The target is very short patch repair endonuclease, from bacteria.

Target sequence: MADIISPEQRSALMSRIRGKNTKPEQLVRRGLFSKGFRFRLHDTKLSGKPDLVFPKYRTVLFVNGCFWHGHNCILFRMPSTNRAFWETKIKRNRENDASNIALLAAEGWKVITLWECAIRGKDDQDVSTVLDLLAELIRENSTEKVMSIAGQQRGSK

Starting binder: QLRVMSNSDMSEEEFAAFMRALQRYLRRLRRRLRRNGRDERDVERVEKAKEFMREFRRSYLRKRAEQ

The predicted pose of the binder on its target:
């Protein structure tokens, strides 16, 4: 039967597959910029190459995909196929994350991790709430140097 | 429901990796300090790194003992 897609439909499909127009990072960049934040995207001297760097607040932000970084949440499921490979890969990624965060914090940076589960699949109101919380954490003069924002964990209450 | 979580939620493996990275960083700072003739900024960075390592270890271990 006619499953012929137009060039425009094919282009939209490929764009969605590549993720160019739906990245949580872009949503966060636009939201924080509209709130008056200015940041650097390209500071290769910082461990882990944080997604956003806010020099005014000596703060860095990582926007992490939950699967690739092994976050214990509803978006993460360990694959049943080739499980040993994925367990090793994700464990190494977690260790690298810890190392990068440690180096940044030791240099005096406040490190915030925003997990994908906090914003993926959420409506505009929920996303706005996440952006408000991010703004608060970035501006806060806290003794805690390492923080994260996540959605509800699987099986929590 | 959003959750804000602090640095104390690390697994033992993650904590060990974190501490190894801090030790490696401190060794690099000390090596730099010897090369640069004990520059005041390098001295301060070494002392800050040492203090951070002590406080981070103490906080992690205290929280685990309370749980």
């Amino acid at each position: 039967m006619a499953d012929i897609i137009s060039p425009e439909q094919r282009s939209a499909l490929m764009s969605r597959i590549r993720g160019k127009n739906t990245k949580p990072e872009q949503l966060v960049r636009r939201g924080l910029f509209s709130k008056g934040f200015r940041f650097r995207l390209h500071d290769t001297k910082l461990s882990g190459k944080p997604d956003l760097v806010f020099p005014k607040y000596r703060t860095v932000l990582f926007v992490n995909g939950c699967f690739w970084h092994g976050h214990n949440c509803i978006l993460f499921r360990m694959p049943s196929t080739n499980r040993a490979f994925w367990e090793t890969k994700i464990k190494r990624n977690r260790e690298n994350d810890a190392s990068n965060i440690a180096l940044l914090a030791a240099e005096g940076w406040k490190v915030i991790t925003l997990w994908e589960c906090a914003i993926r699949g959420k409506d505009d109101q929920d996303v706005s709430t996440v952006l408000d919380l991010l703004a608060e954490l970035i501006r806060e003069n806290s003794t805690e140097k390492v923080m994260s924002i996540a959605g509800q964990q699987r099986g929590s209450k | 429901q959003l959750r804000v979580m602090s640095n104390s939620d690390m697994s033992e493996e993650e904590f060990a990796a974190f501490m190894r990275a801090l030790q490696r960083y401190l060794r690099r700072l000390r090596r730099r300090l010897r090369r640069n003739g004990r520059d005041e900024r390098d001295v301060e960075r070494v002392e800050k790194a040492k203090e951070f390592m002590r406080e981070f270890r103490r906080s992690y271990l205290r929280k685990r003992a309370e749980q």

Every structure and binding change here reflects a model's prediction, not a measurement.

## Variant 1: E13D and L22A

Together, E13D and L22A were predicted to be neutral. Both shortened side chains in the binder's first helix. The model could not place the binder reliably with or without them, so the starting sequence remained the working design.

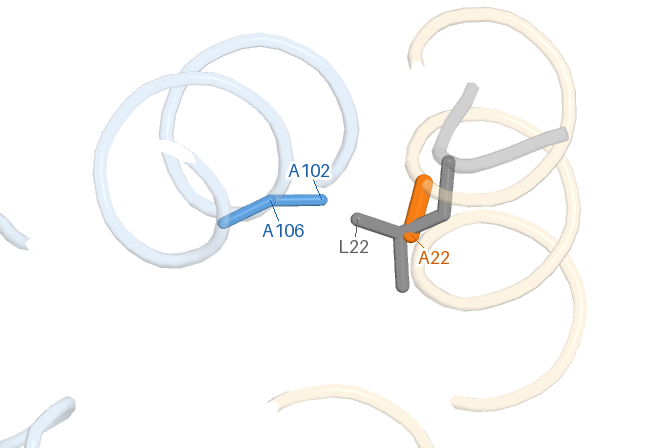
L22A near target Ala102 and Ala106, with the old side chain gray, the new one orange and target residues blue. These views use one predicted model apiece and draw its polar contacts as dashes; the text follows the consensus of the predictions, so the two can differ.

## Variant 2: V4F

V4F was predicted to leave binding about the same and was dropped. An aromatic ring on the binder's strand offered more hydrophobic surface, but the docking stayed uncertain.

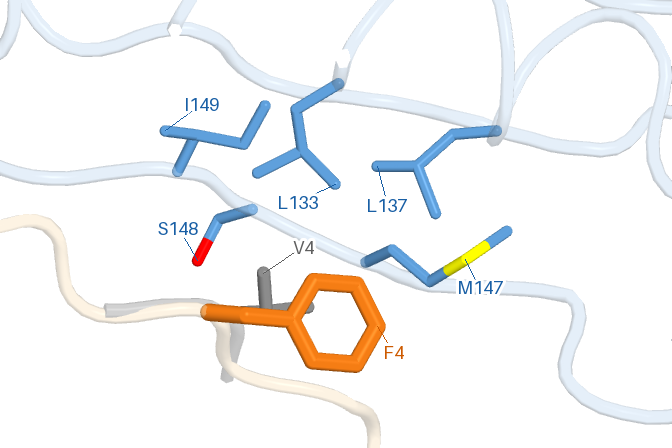
V4F with target Leu133, Leu137 and Met147 to Ile149.

## Variant 3: R3V

The model judged R3V harmless, and it was not kept. Where binder Arg3 had no dependable position, valine made a backbone hydrogen bond with target Ala150. Valine suits strands, but this pairing brought no clear gain.

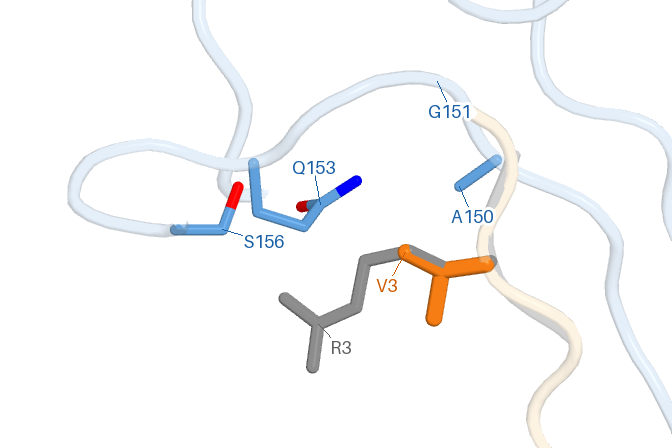
R3V with target Ala150, Gly151 and Gln153.

## Variant 4: E13Q

E13Q was predicted to be neutral and was set aside. Removing a negative charge from the first helix left the binder's placement unresolved.

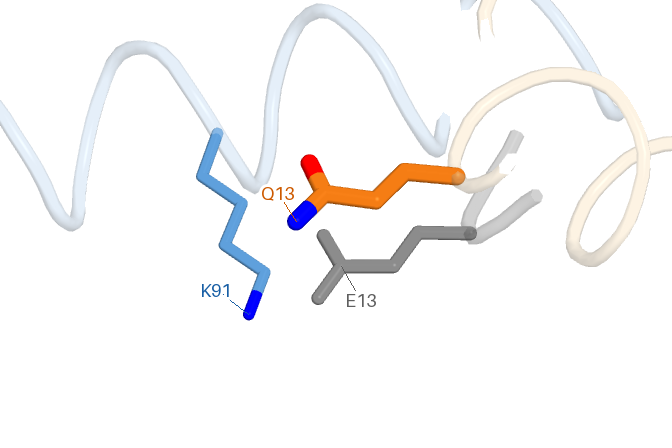
E13Q with target Lys91.

## Variant 5: Y25Q

With Y25Q, the binder was about as likely to bind, by the model, so tyrosine stayed. Neither the ring nor the smaller amide gave this first-helix position trustworthy contacts.

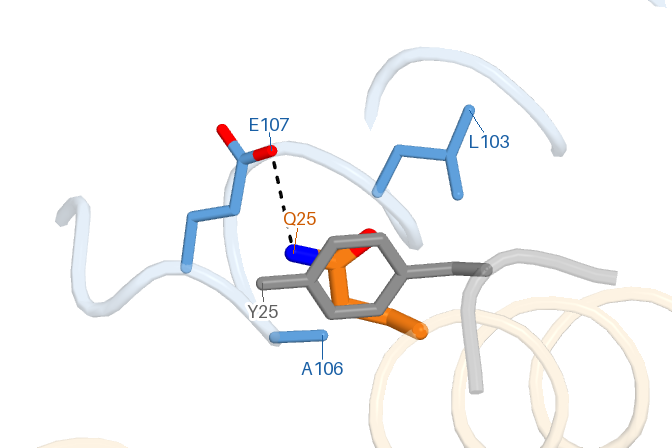
Y25Q with target Leu103, Ala106 and Glu107.

## Variant 6: Q1W and M5H

Q1W and M5H were jointly predicted to be harmless. Neither position had been reliably placed before. Now the binder's terminal Trp1 lay against target Lys122, Asp126 and Val130, while His5 paired its strand backbone with target Ser148. These contacts brought no clear benefit, and neither change was retained.

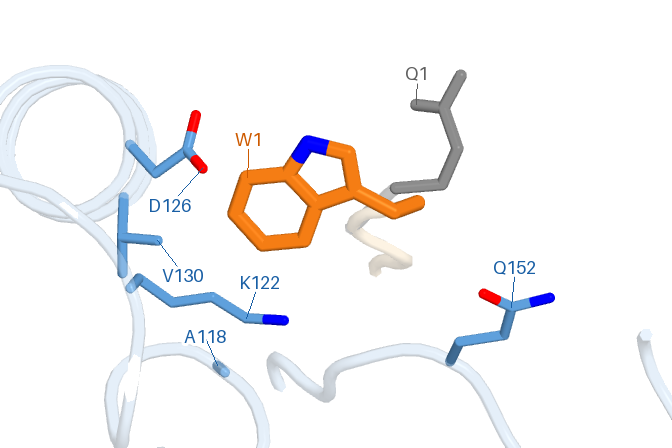
Q1W with target Lys122, Asp126 and Val130.

## Variant 7: V4M

V4M made little predicted difference and was dropped. Flexible methionine did no more than phenylalanine to settle the binder's strand on the target.

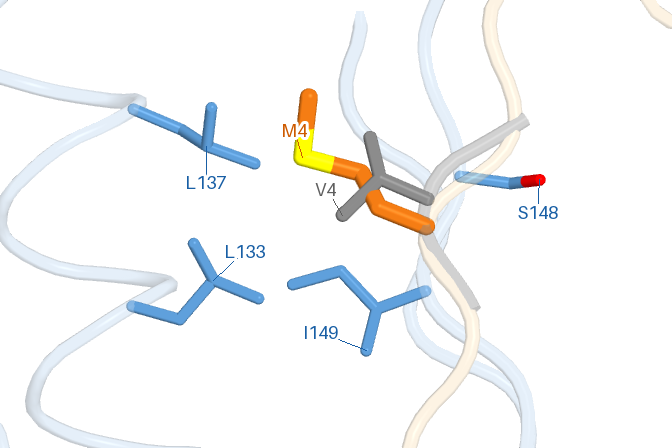
V4M with target Leu133, Leu137 and Ile149.

## Variant 8: A17V and L22R

A17V with L22R was predicted to impair binding, and both were discarded. Valine is less comfortable than alanine in a helix, and arginine put a charge where the first helix had been hydrophobic. Either could have mattered, but there were no dependable contacts to explain the loss.

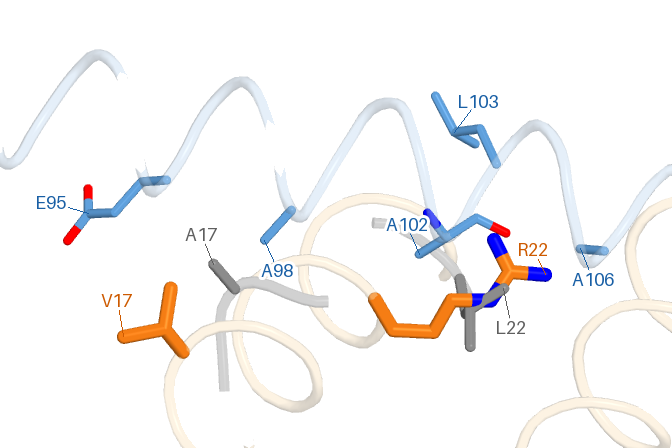
L22R and A17V with target Glu95, Ala98, Ala102, Leu103 and Ala106.

## Variant 9: R3E

R3E was predicted to be neutral and was not adopted. The binder lacked a settled position with either charge on its strand, so the comparison said little about this site's preferences.

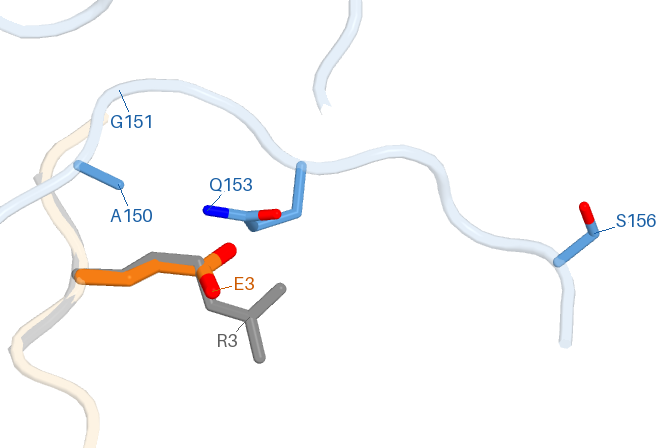
R3E with target Ala150, Gly151 and Gln153.

## Variant 10: L2Q and E14P

The combination of L2Q and E14P was predicted to be deleterious. Glutamine made the binder's opening loop more polar, and proline may have disturbed the first helix. With the docking still uncertain, neither could be singled out, and the working design stood.

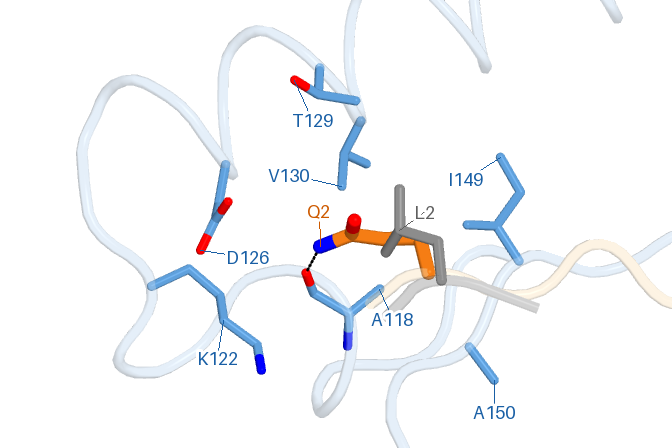
L2Q with target Ala118, Thr129, Val130 and Ile149.

## Variant 11: Y60W

Y60W was predicted to improve binding greatly and became the working design. The binder now took up a defined position, yet Trp60, in its second helix, made no consistent contact with the target. The larger ring may have helped organize the binder's own fold, though the contacts did not explain the gain.

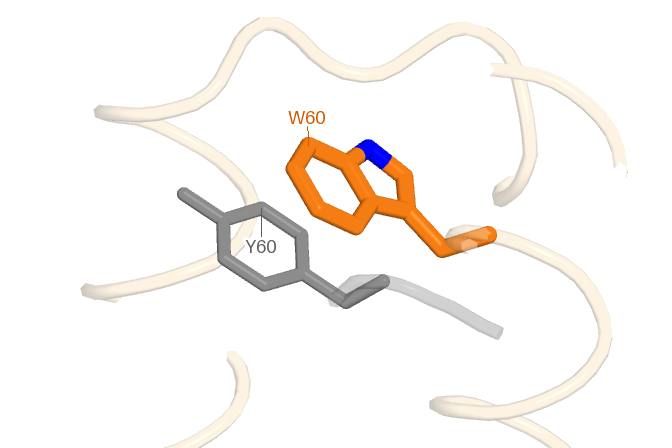
Y60W, with no target residue close enough to be drawn.

## Variant 12: R3M

R3M made the binder far less likely to bind, by the model, and was rejected. Binder Arg3 had paired its backbone with target Ala150 and rested against Gln153 in the following loop. Methionine kept the pairing but lost the Gln153 contact. A new hydrogen bond from binder Asn7 to target Glu144 did not compensate.

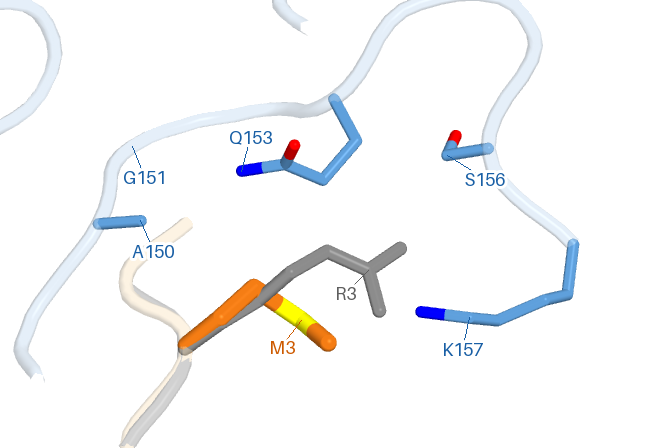
R3M with target Ala150, Gly151 and Gln153.

## Variant 13: R3I

R3I was predicted to be very harmful, so arginine stayed. Isoleucine preserved the contacts with both Ala150 and Gln153, but binder Ser6 and Asn7 lost interactions with target Glu144. Touching Gln153 was evidently not enough. Arginine's long, polar side chain may have suited this loop, an advantage that could have been hidden in the undocked starting design, where valine and glutamate made little difference.

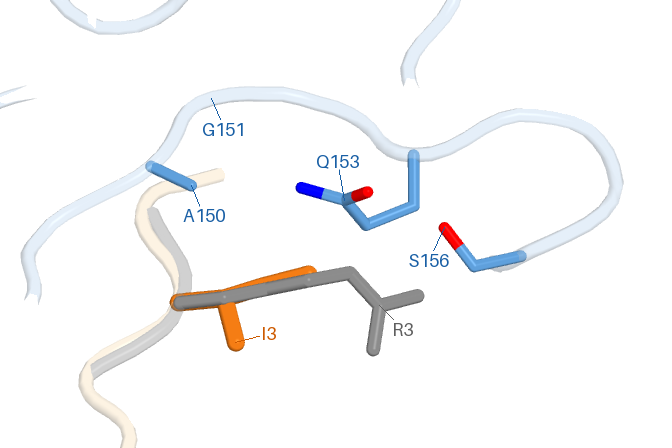
R3I with target Ala150, Gly151 and Gln153.

## Variant 14: A21L

A21L was predicted to be beneficial and joined the working design. In the binder's first helix, Ala21 had touched target Ser99, whereas leucine reached Ala98. A larger hydrophobic group plausibly filled the space beside that small helical residue.

Elsewhere, binder Asn7 gained a hydrogen bond to target Glu144. The predicted improvement came despite binder Phe18 losing touch with target Val146, and binder Lys48 approaching the similarly charged target Arg58.

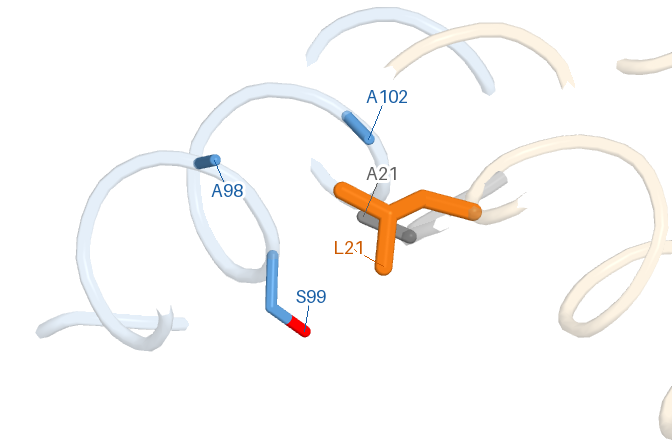
A21L with target Ala98, Ser99 and Ala102.

## Variant 15: S6W and R28F

S6W and R28F together were predicted to be helpful, and both were carried forward. On the binder's strand, Ser6 had hydrogen-bonded to target Glu144. Tryptophan gave up that bond but lay across Leu137, Glu144 and Met147, probably covering hydrophobic surface that serine could not reach.

In the first helix, Arg28 had only grazed target Leu103, and phenylalanine found no lasting partner on the target. Binder Ser59 also exchanged its hydrogen bond to Glu144 for simple contact. Trp6 offered the more visible explanation, but the two changes were not tested separately.

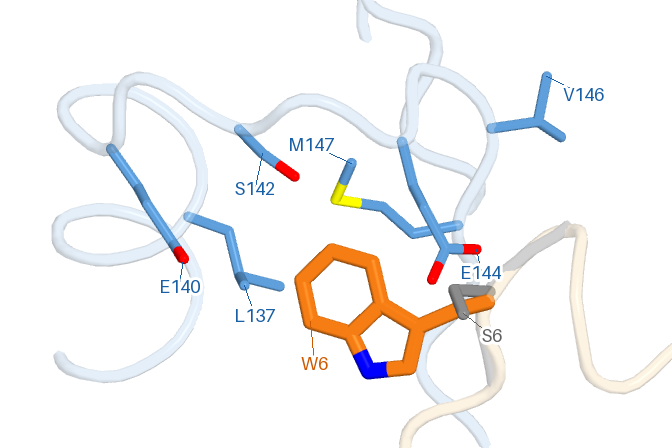
S6W with target Leu137, Glu144 and Met147.

## Variant 16: K48R

The predicted effect of K48R was neutral, and lysine was retained. In the binder's second helix, Lys48 had leaned on target Glu107. Arginine added a salt bridge to it and touched Gly108, but remained close to target Arg58. That neighboring positive charge may have limited the bridge's value.

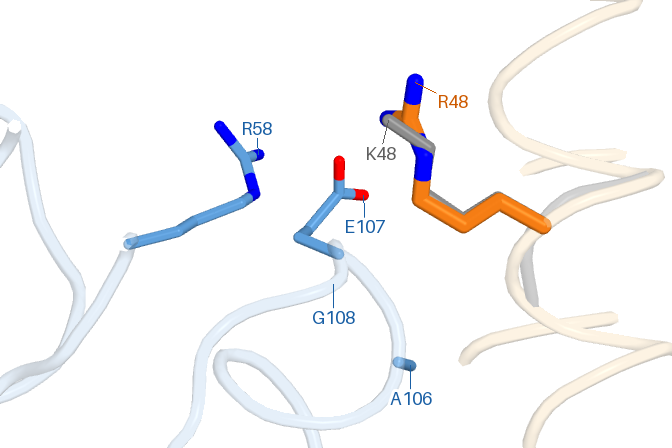
K48R with target Arg58, Glu107 and Gly108.

## Variant 17: W6R

W6R was predicted to be harmless but no improvement, so the working design kept tryptophan. Arginine lost the contacts with target Leu137 and Met147, stayed against Glu144 and formed a salt bridge with Glu140. Binder Leu21 also reached target Ala102, and binder Ala49 made a backbone hydrogen bond with target Ala106. These gains may have balanced the lost hydrophobic contact.

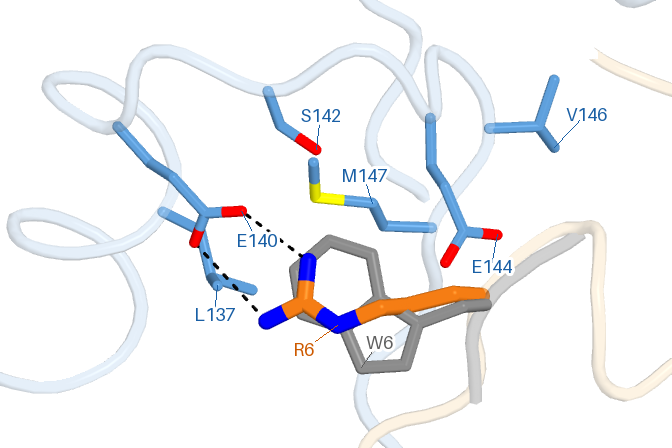
W6R with target Leu137, Glu140, Glu144 and Met147.

## What the predictions favor

The best design was variant 15, which carried S6W, A21L, R28F and Y60W. It was confidently placed and far more likely to bind than the start, by the model.

Final binder: QLRVMWNSDMSEEEFAAFMRLLQRYLRFLRRRLRRNGRDERDVERVEKAKEFMREFRRSWLRKRAEQ

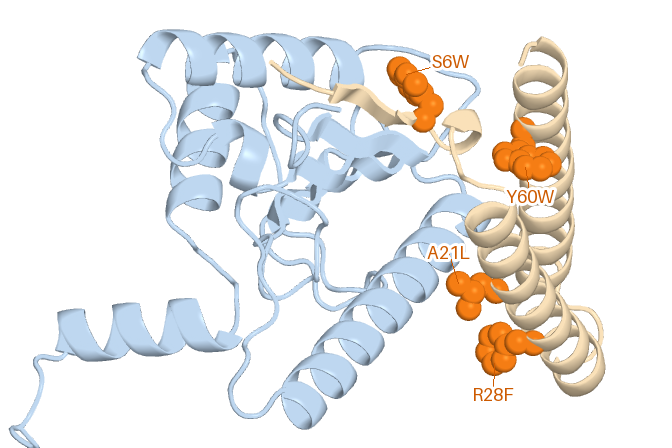
The whole final complex, with the target pale blue, the binder pale orange and side chains that differ from the start as orange spheres.

The predictions favor a binder that pairs with the target's exposed strand. Binder Arg3, Met5 and Asn7 made backbone hydrogen bonds with target Ala150, Ser148 and Val146, while polar Asn7 and Ser8 bonded to Glu144. Hydrophobic Leu2 met target Ala118 and Val130, and Val4 met Leu133. Position 6 accepted a large side chain, either tryptophan toward target Leu137 and Met147 or arginine toward Glu140.

They also favor hydrophobic cover for the target's alanine-rich helix. Binder Phe18, Leu21, Leu22, Tyr25 and Phe52 supplied it from Ala98 to Ala106, with leucine preferred over alanine at position 21. Binder Tyr25 and Arg45 engaged target Glu107 through a hydrogen bond and a salt bridge, though another bridge from position 48 added no predicted benefit. Many of these contacts were never tested in a settled complex.

Finally, the predictions favor keeping binder Trp60, despite its lack of steady target contact, and Arg3, which in the final design also bonded to the backbone of target Gly151. They argue against methionine or isoleucine at position 3 and, with less certainty about the cause, against pairing A17V with L22R or L2Q with E14P.